# Edits to a minibinder against Campylobacter acyl carrier protein

Target, acyl carrier protein from Campylobacter: MSEAQILLSDIGRDDISEQELNLLDDGIIDSVDIIALVAAMQSRYGKDLDAKFLSAENFQSIAALNNMIKNAYGV

Starting minibinder: TREEERSHNFIIILGRRFLRIIRKIKKNNGKKKTKRRRRIFRLFKVFRRLLLRALEEEEDDEELYELIEEFAKWEDEIEEEIEEEEEE

Co-folded model of the target and the binder:
């Protein structure tokens, strides 16, 4: 499982498929899900997410989430 | 920069949507303390901290300042509800 899949499972969204590319635009996730992911990231990696990473593109897919995690946390 | 401008706009959109959810929950005035309600209230603290960090980087952002003030209107009530849960 990728880091994004682990985080999604932590927030109760293991229903989300790697094949979904427009999670936010299609309404599959909402602002609560996004902030839950941020909270899970901060807990898992031990530091706050820099606000510059909060962009719509970073939350549209599992691939985008993994790329954001790599850039923000080095994993 | 372009990345900072995009994240700035998004955090404001997220914040306004999150407040709409808070208003719906309090308008319902339900006596039930569901798992969803509790999670949303705990996430309020996470989001408030993100907004404050963003304001520190963009001190003269009136739109962000207004958003933070709207969050502050709910702060005391939400903190009291979280504290009640922790006492149990």
């Amino acid at each position: 499982m990728s880091e994004a899949q682990i985080l999604l499972s932590d927030i109760g969204r293991d229903d989300i498929s790697e094949q979904e590319l427009n999670l936010l635009d299609d309404g599959i996730i909402d602002s609560v899900d996004i902030i839950a992911l941020v909270a899970a990231m901060q807990s898992r990696y031990g530091k706050d997410l820099d606000a510059k990473f909060l962009s719509a593109e970073n939350f549209q897919s599992i691939a985008a989430l993994n790329n954001m995690i790599k850039n923000a946390y080095g994993v | 920069t372009r990345e900072e401008e995009r994240s700035h706009n998004f955090i404001i959109i997220l914040g306004r949507r999150f407040l709409r959810i808070i208003r719906k929950i309090k308008k319902n005035n339900g006596k039930k303390k569901t798992k969803r309600r509790r999670r949303i209230f705990r996430l309020f603290k996470v989001f408030r901290r993100l907004l404050l960090r963003a304001l520190e980087e963009e001190e003269d952002d009136e739109e962000l300042y207004e958003l933070i003030e709207e969050f502050a209107k709910w702060e005391d009530e939400i903190e009291e509800e979280i504290e009640e849960e922790e006492e149990e």

All structures and effects described here were computed rather than measured, and real binding may differ.

Design 1. Phe18Leu/Leu43Lys/Arg49Met/Ala54Phe had a strongly negative predicted effect relative to the starting binder, which remained the template (the best design so far). In the template, Phe18 on helix 1 lay against target Val32, while on helix 2 Leu43 covered target Ile35 and Ala36 and Arg49 formed a salt bridge with target Asp48. Binder Ala54 only grazed target Ala51. The edited binder could not be placed reliably, so the loss could not be traced to particular contacts.

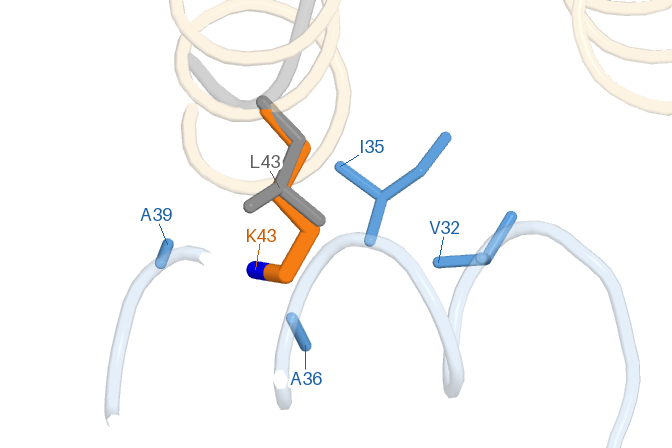
Leu43Lys near target Val32, Ile35, Ala36 and Ala39, with the old side chain gray, the new one orange and target residues blue. These views use one predicted model apiece and draw its polar contacts as dashes; some don't hold up in repeat predictions, and the text doesn't count them.

Design 2. Glu3Gln/Arg6Lys/Arg17Asp/Leu50Ile was predicted to stabilize the complex and became the template. On helix 1, Gln3 gained a hydrogen bond to the backbone of target Lys52, and Lys6 preserved the salt bridge to target Glu57. Asp17 hydrogen-bonded to target Ser31, which arginine had scarcely reached. On helix 2, Ile50 sat more loosely than leucine against target Val38 and Leu54. The new polar contacts may have outweighed this looser packing, although no edit was tested alone.

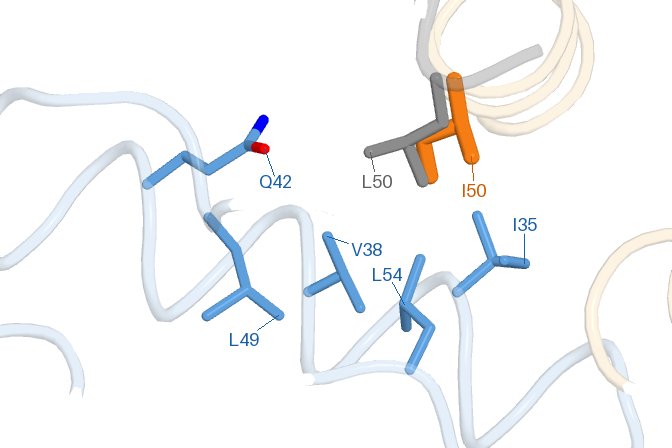
Leu50Ile beside target Ile35, Val38 and Leu54.

Design 3. For Val46Leu/Phe47Leu, on helix 2, the predicted effect was positive, and both edits were carried forward. Leu46 retained the contacts of valine with target Ile35 and Ala39, and Leu47 replaced phenylalanine against Ile35. Binder Phe18 now also reached that isoleucine, and an unfavorable approach of binder Glu57 to target Asp50 disappeared. The two leucines may have fitted better around this nonpolar part of the target helix.

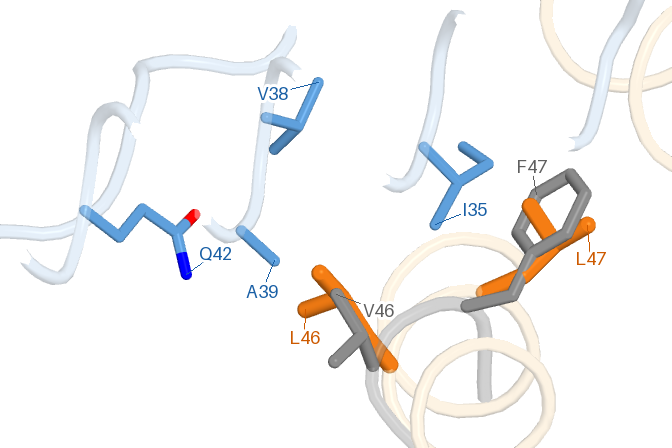
Val46Leu/Phe47Leu with target Ile35, Val38 and Ala39.

Design 4. Ser7Trp/Arg39Trp was predicted to destabilize the complex and was not kept. On helix 1, Trp7 added target Ala51 to the Lys52 contact made by serine. On helix 2, Trp39 rested on target Ile11 and Ala36 but gave up the arginine's hydrogen bond to the backbone of that isoleucine. Added nonpolar contact thus brought no benefit, possibly because the rings were too bulky for these sites.

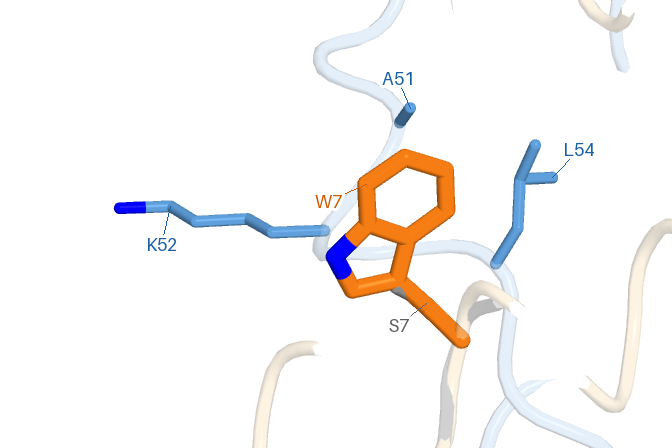
Ser7Trp next to target Ala51, Lys52 and Leu54.

Design 5. A large negative effect was predicted for Ser7Ile/Phe10Tyr, and the template was retained. Ile7 still touched target Lys52. Binder Phe10, on helix 1, had occupied a patch formed by target Leu24, Leu54, Ser55, Ala56 and Phe59. Tyr10 kept Ser55 and Ala56 and met Ile34, but lost the leucines and Phe59. Binder Ile21 also left target Asp30. The hydroxyl may have been poorly suited to this largely nonpolar patch, though Ile7 could have contributed.

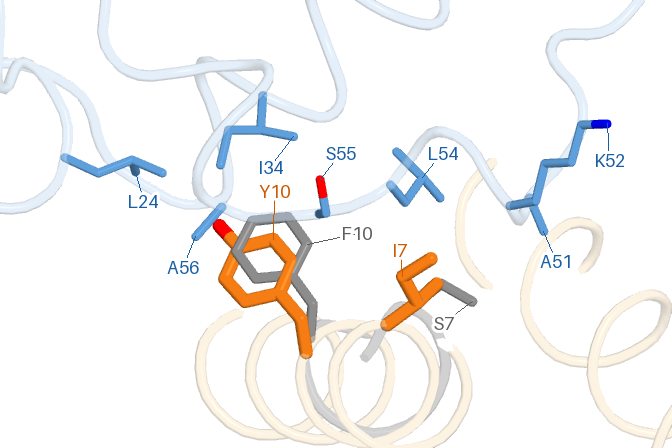
Phe10Tyr/Ser7Ile among target Leu24, Ile34, Lys52, Leu54, Ser55 and Ala56.

Design 6. Ser7Ala/Glu77Lys left predicted stability essentially unchanged and was not adopted. Alanine lay against target Lys52 as serine had, suggesting that the serine hydroxyl was dispensable. Binder position 77, on helix 3, made no lasting target contact with either charge. New contacts of binder Gln3 with target Lys52 and binder Phe10 with target Ile34 brought no evident gain.

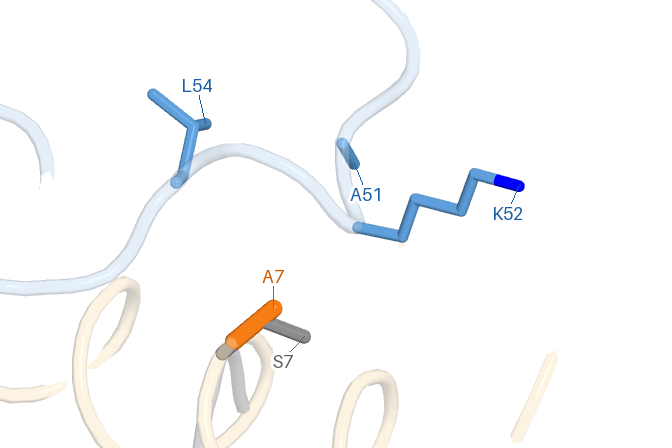
Ser7Ala with target Ala51, Lys52 and Leu54.

Design 7. The predicted effect of Leu46Ile/Arg53Met was negative, so the template stood. Ile46 kept target Ile35 but lost Ala39, and Met53, also on helix 2, could not replace the arginine's salt bridge to target Asp48. Binder Asp17 and Phe18 lost contacts with target Ser31, and binder Glu57 again approached target Asp50. Either the altered branching or the removal of a positive charge near acidic target residues could have been responsible.

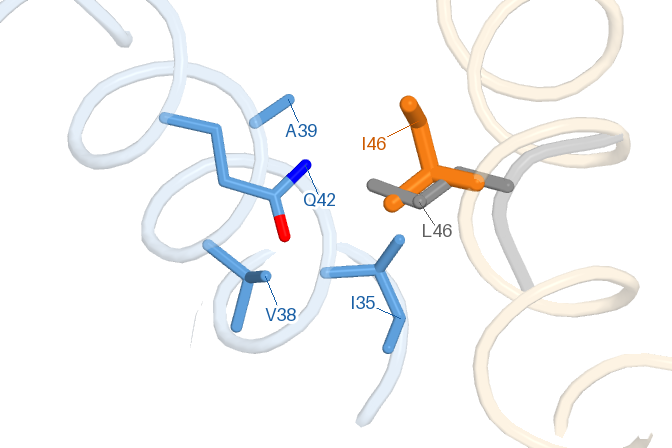
Leu46Ile facing target Ile35, Val38 and Ala39.

Design 8. Phe18Leu/Leu43Lys was predicted to destabilize the complex severely and was discarded. Leu18 still touched target Ser31, Val32 and Ile35, but the backbone at this position no longer hydrogen-bonded to Ser31, and binder Asp17 lost its bond to that serine's backbone. Lys43 lay on target Ile35 and Ala39, placing a charge against a nonpolar surface. A new salt bridge from binder Arg36 to target Asp30 did not compensate. The pair was damaging even without the other edits of design 1, but its members were not separated.

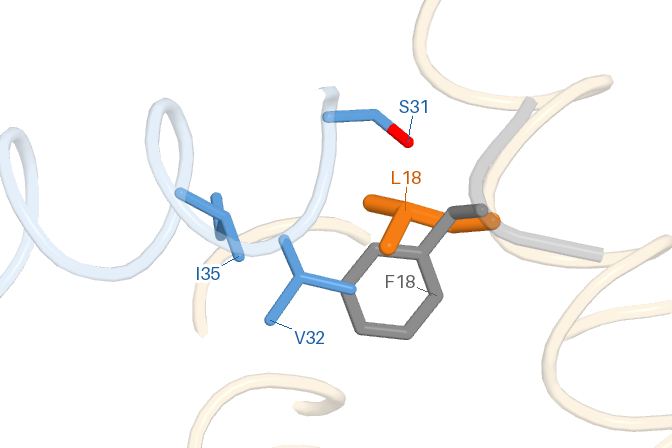
Phe18Leu against target Ser31, Val32 and Ile35.

Design 9. Phe10His/Leu43Ile gave a strongly negative predicted effect and was not carried forward. No dependable binding arrangement emerged, so the new contacts were unknown. Isoleucine preserved the nonpolar character of the side chain facing target Ile35 and Ala36, whereas histidine introduced a smaller, polar ring where phenylalanine had met target Leu24, Leu54 and Phe59. On chemical grounds, His10 was the likelier cause.

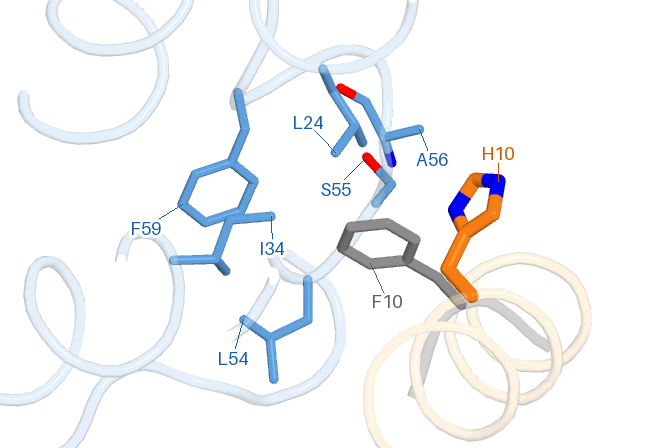
Phe10His, with the variant overlaid on the template's pose, near target Leu24, Leu54, Ala56 and Phe59.

Design 10. With Lys6Tyr/Ile11Ala/Leu14Phe/Arg39Lys, the complex was predicted to be greatly destabilized, and the template was retained. The edits removed the charge paired with target Glu57, shortened the side chain on target Leu54, enlarged the one on target Ser31 and Ile34, and replaced the arginine bonded to the backbone of target Ile11. The binder's position was too uncertain to show which change mattered.

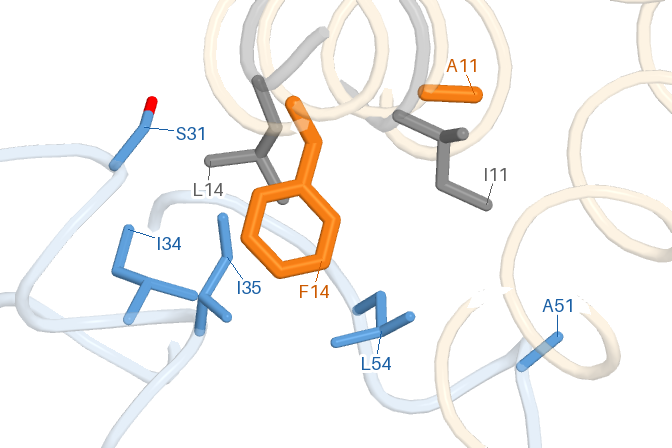
Leu14Phe/Ile11Ala near target Ser31, Ile34 and Leu54.

Design 11. Ser7Gln/Phe10Thr was predicted to be strongly destabilizing and was set aside. Gln7 touched target Ala51 as well as Lys52. Thr10 kept target Leu54 and Ser55 and hydrogen-bonded to the backbone of Ala56, but did not reach Leu24 or Phe59. A small polar side chain probably could not make up for the lost nonpolar packing, although the larger residue at binder position 7 may also have been costly.

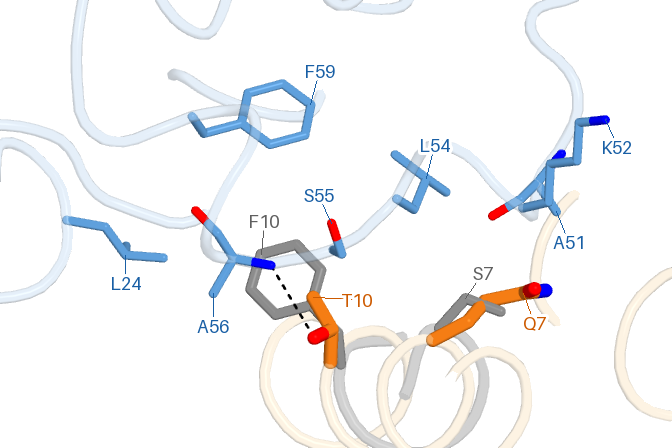
Phe10Thr/Ser7Gln with target Leu24, Lys52, Leu54, Ala56 and Phe59.

Design 12. The predicted effect of Arg39Glu/Leu43Val was neutral, and the template did not change. Glu39 made no persistent target contact, forfeiting the hydrogen bond to the backbone of target Ile11. Val43 covered target Ile35 and Ala36 as leucine had, while binder Phe18 slipped off Ile35. Neither the arginine's bond nor the full length of the leucine appeared essential.

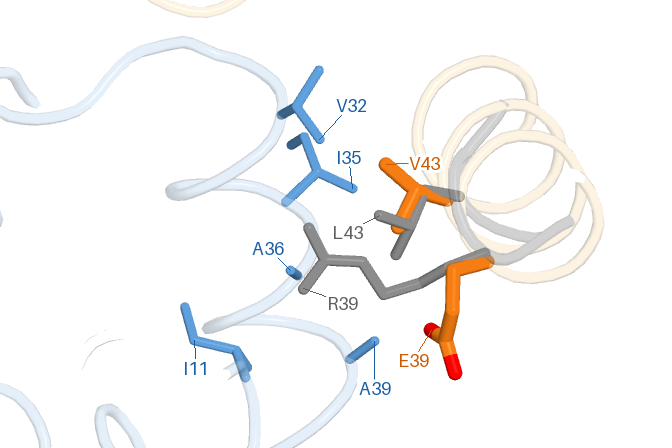
Leu43Val/Arg39Glu near target Ile11, Ile35 and Ala36.

Design 13. Phe18Tyr/Leu43Gly was predicted to stabilize the complex, and this design became the template. Tyr18 preserved the packing on target Ser31, Val32 and Ile35 and the hydrogen bond from its own backbone to Ser31. Gly43 made only marginal contact with target Ile35. Elsewhere, binder Arg36 gained a salt bridge to target Asp30 and packed against Val32, and binder Lys6 reached target Ser55. Removing the leucine side chain may have let the helices settle differently, but tyrosine's share of the gain was unresolved.

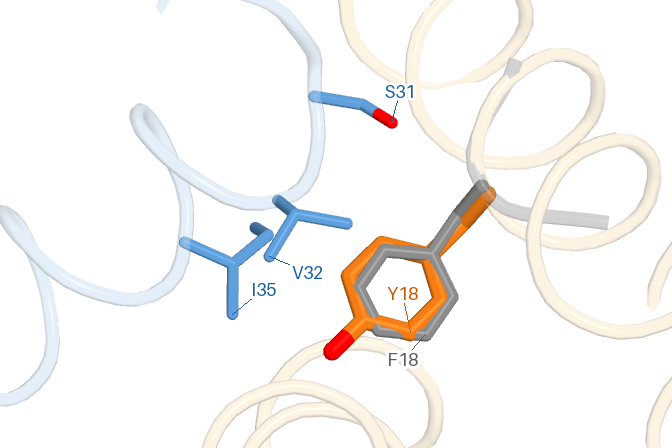
Phe18Tyr against target Ser31, Val32 and Ile35.

Design 14. No appreciable change in stability was predicted for Arg36Tyr/Ile40Leu, on helix 2, and it was not adopted. Tyr36 exchanged the salt bridge to target Asp30 for a hydrogen bond and packing against the same residue, while still touching Val32. Leu40 took over the isoleucine's contact with that valine. Both replacements apparently served about as well as the originals.

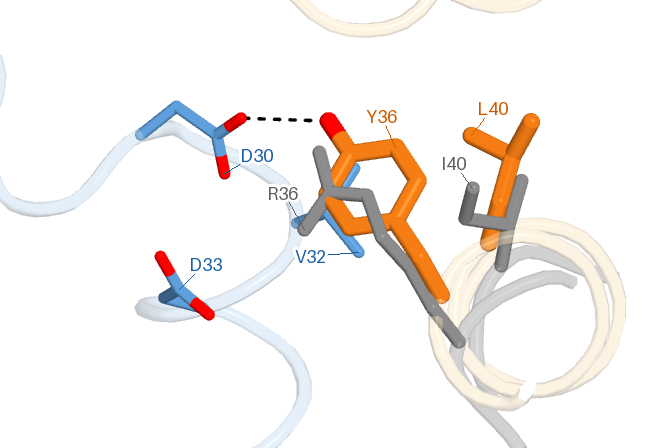
Arg36Tyr/Ile40Leu beside target Asp30 and Val32.

Design 15. Phe10Leu/Ile13Trp had little predicted effect, leaving the template in place. Leu10 kept target Leu54, Ser55, Ala56 and Phe59 but lost Leu24. Trp13, at a helix 1 position that had lacked a steady contact, reached target Leu24, Asp30 and Ser31, and may have made up for the smaller leucine. Binder Asp17, however, came close to the like-charged target Asp30, and binder Lys6 left target Ser55.

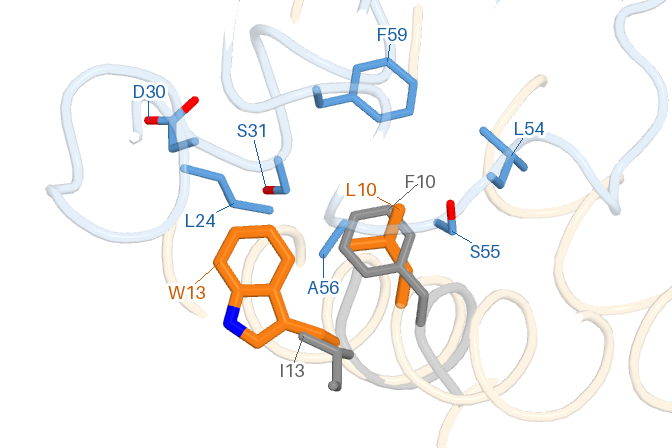
Phe10Leu/Ile13Trp with target Leu24, Asp30, Ser31, Leu54 and Phe59.

Design 16. For Leu14Tyr/Ile50Tyr the predicted effect was negative, and neither edit was kept. Tyr14 added target Leu24 to its contacts with Ser31 and Ile34. Tyr50 extended from target Leu54 to Val38 and Ala51 and hydrogen-bonded to Gln42 and the Leu49 backbone. However, binder Phe10 lost target Leu24, binder Lys6 lost target Ser55, and binder Ser7 traded target Lys52 for nearby backbone hydrogen bonds. The larger rings may have displaced helix 1 despite their added contacts.

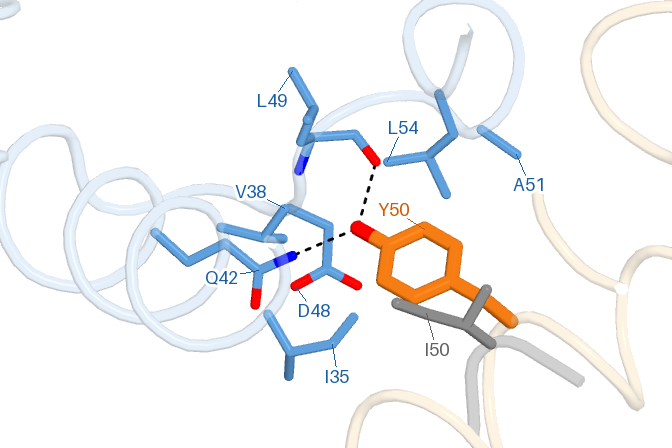
Ile50Tyr among target Val38, Gln42, Leu49, Ala51 and Leu54.

Design 17. Phe10Leu/Arg39Pro/Leu46His/Leu47Phe was predicted to destabilize the complex markedly and was dropped. Within its patch, Leu10 held only target Leu54 and Ser55. Pro39 lost the arginine's target contacts and may have distorted helix 2. His46 lay on target Ala39 and Gln42, leaving the nonpolar Ile35 and Val38, while Phe47 stayed on Ile35. Binder Asp17 and Tyr18 also lost hydrogen bonds to target Ser31. With both helices affected, no single cause could be assigned.

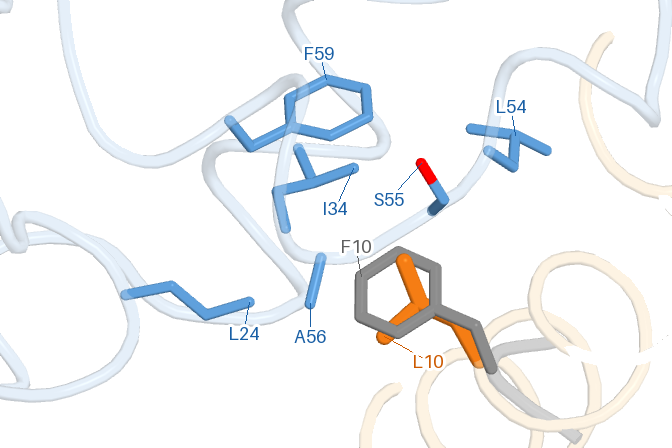
Phe10Leu near target Leu24, Leu54, Ser55, Ala56 and Phe59.

Design 18. A negative effect was predicted for Phe10Met/Leu14Tyr, and the template was retained. Met10 touched target Ser55 and Ala56 but missed Leu24, Leu54 and Phe59. Tyr14 kept target Ile34 and moved from Ser31 to Leu54, hydrogen-bonding to its backbone. Flexible methionine may have filled the patch less well than a ring, and tyrosine may again have been too large at binder position 14.

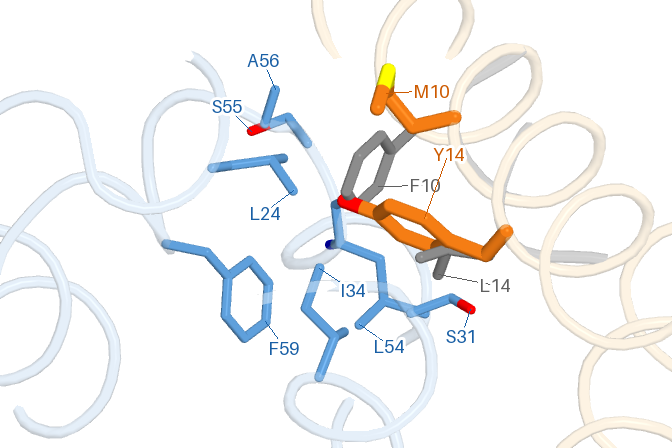
Phe10Met/Leu14Tyr with target Leu24, Ser31, Ile34, Leu54 and Phe59.

Design 19. Ser7Met/Asp17Lys/Ile21Val/Leu46Tyr had a large negative predicted effect and was not kept. Met7 shifted from target Lys52 to Ala51, Lys17 lost the aspartate's hydrogen bonds to target Ser31, and Val21 kept target Val32 but not Asp30. Tyr46 preserved the leucine's packing, reached target Gln42 and hydrogen-bonded to Asp48. Binder Tyr18 also lost its bond to target Ser31, and binder Ile50 left target Leu54. These losses plausibly outweighed the tyrosine's new contacts.

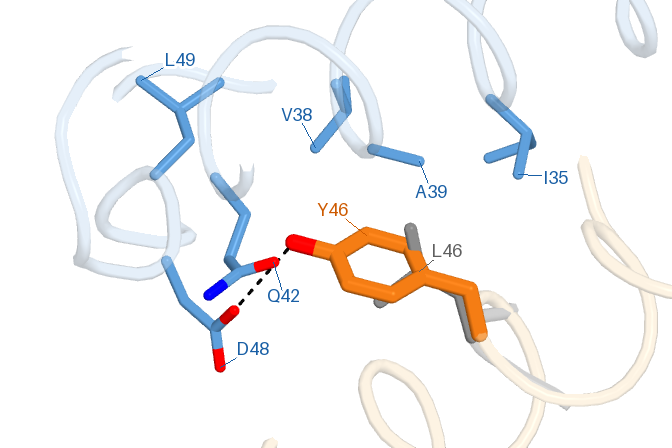
Leu46Tyr beside target Ile35, Val38, Ala39, Gln42 and Asp48.

Design 13 was the best overall. It carried Glu3Gln/Arg6Lys/Arg17Asp/Phe18Tyr/Leu43Gly/Val46Leu/Phe47Leu/Leu50Ile and was predicted to form a far more stable complex than the starting binder, with a confidently modelled interface.

Final minibinder: TRQEEKSHNFIIILGRDYLRIIRKIKKNNGKKKTKRRRRIFRGFKLLRRILLRALEEEEDDEELYELIEEFAKWEDEIEEEIEEEEEE

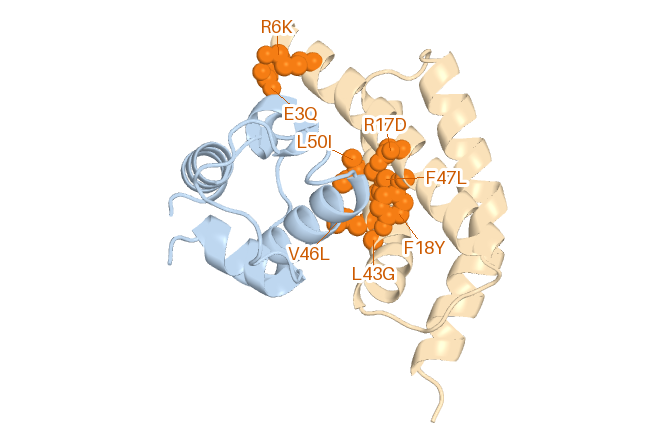
The whole final complex, with the target pale blue, the binder pale orange and side chains that differ from the start as orange spheres.

The predictions favored a nonpolar core on binder helices 1 and 2, although the combined edits left individual preferences inferred. Binder position 10 was best served by phenylalanine, spanning target Leu24, Leu54 and Phe59; leucine was tolerated only alongside Trp13. Aliphatic side chains at binder positions 11 and 50 covered target Leu54, and leucine at 14 met target Ile34. Around target Val32 and Ile35, the favored binder had an aromatic ring at 18, aliphatic residues at 21 and 40, leucines at 46 and 47, and glycine at 43, where leucine and valine were also accommodated.

Around this core, the predictions favored aspartate at binder position 17 for hydrogen bonding to target Ser31, glutamine at 3 for the backbone of target Lys52, and positive charges at 6, facing target Glu57, and at 49 and 53, facing target Asp48. Binder Arg36 and Arg39 appeared replaceable. The changes to avoid, each seen only in combination, were polar side chains at binder position 10, anything larger than serine at 7, aromatic rings at 14, leucine at 18 with lysine at 43, and proline within helix 2. Extra contacts from bulky residues gave no predicted benefit when they came at the expense of the Phe10 packing or the hydrogen bonds to target Ser31.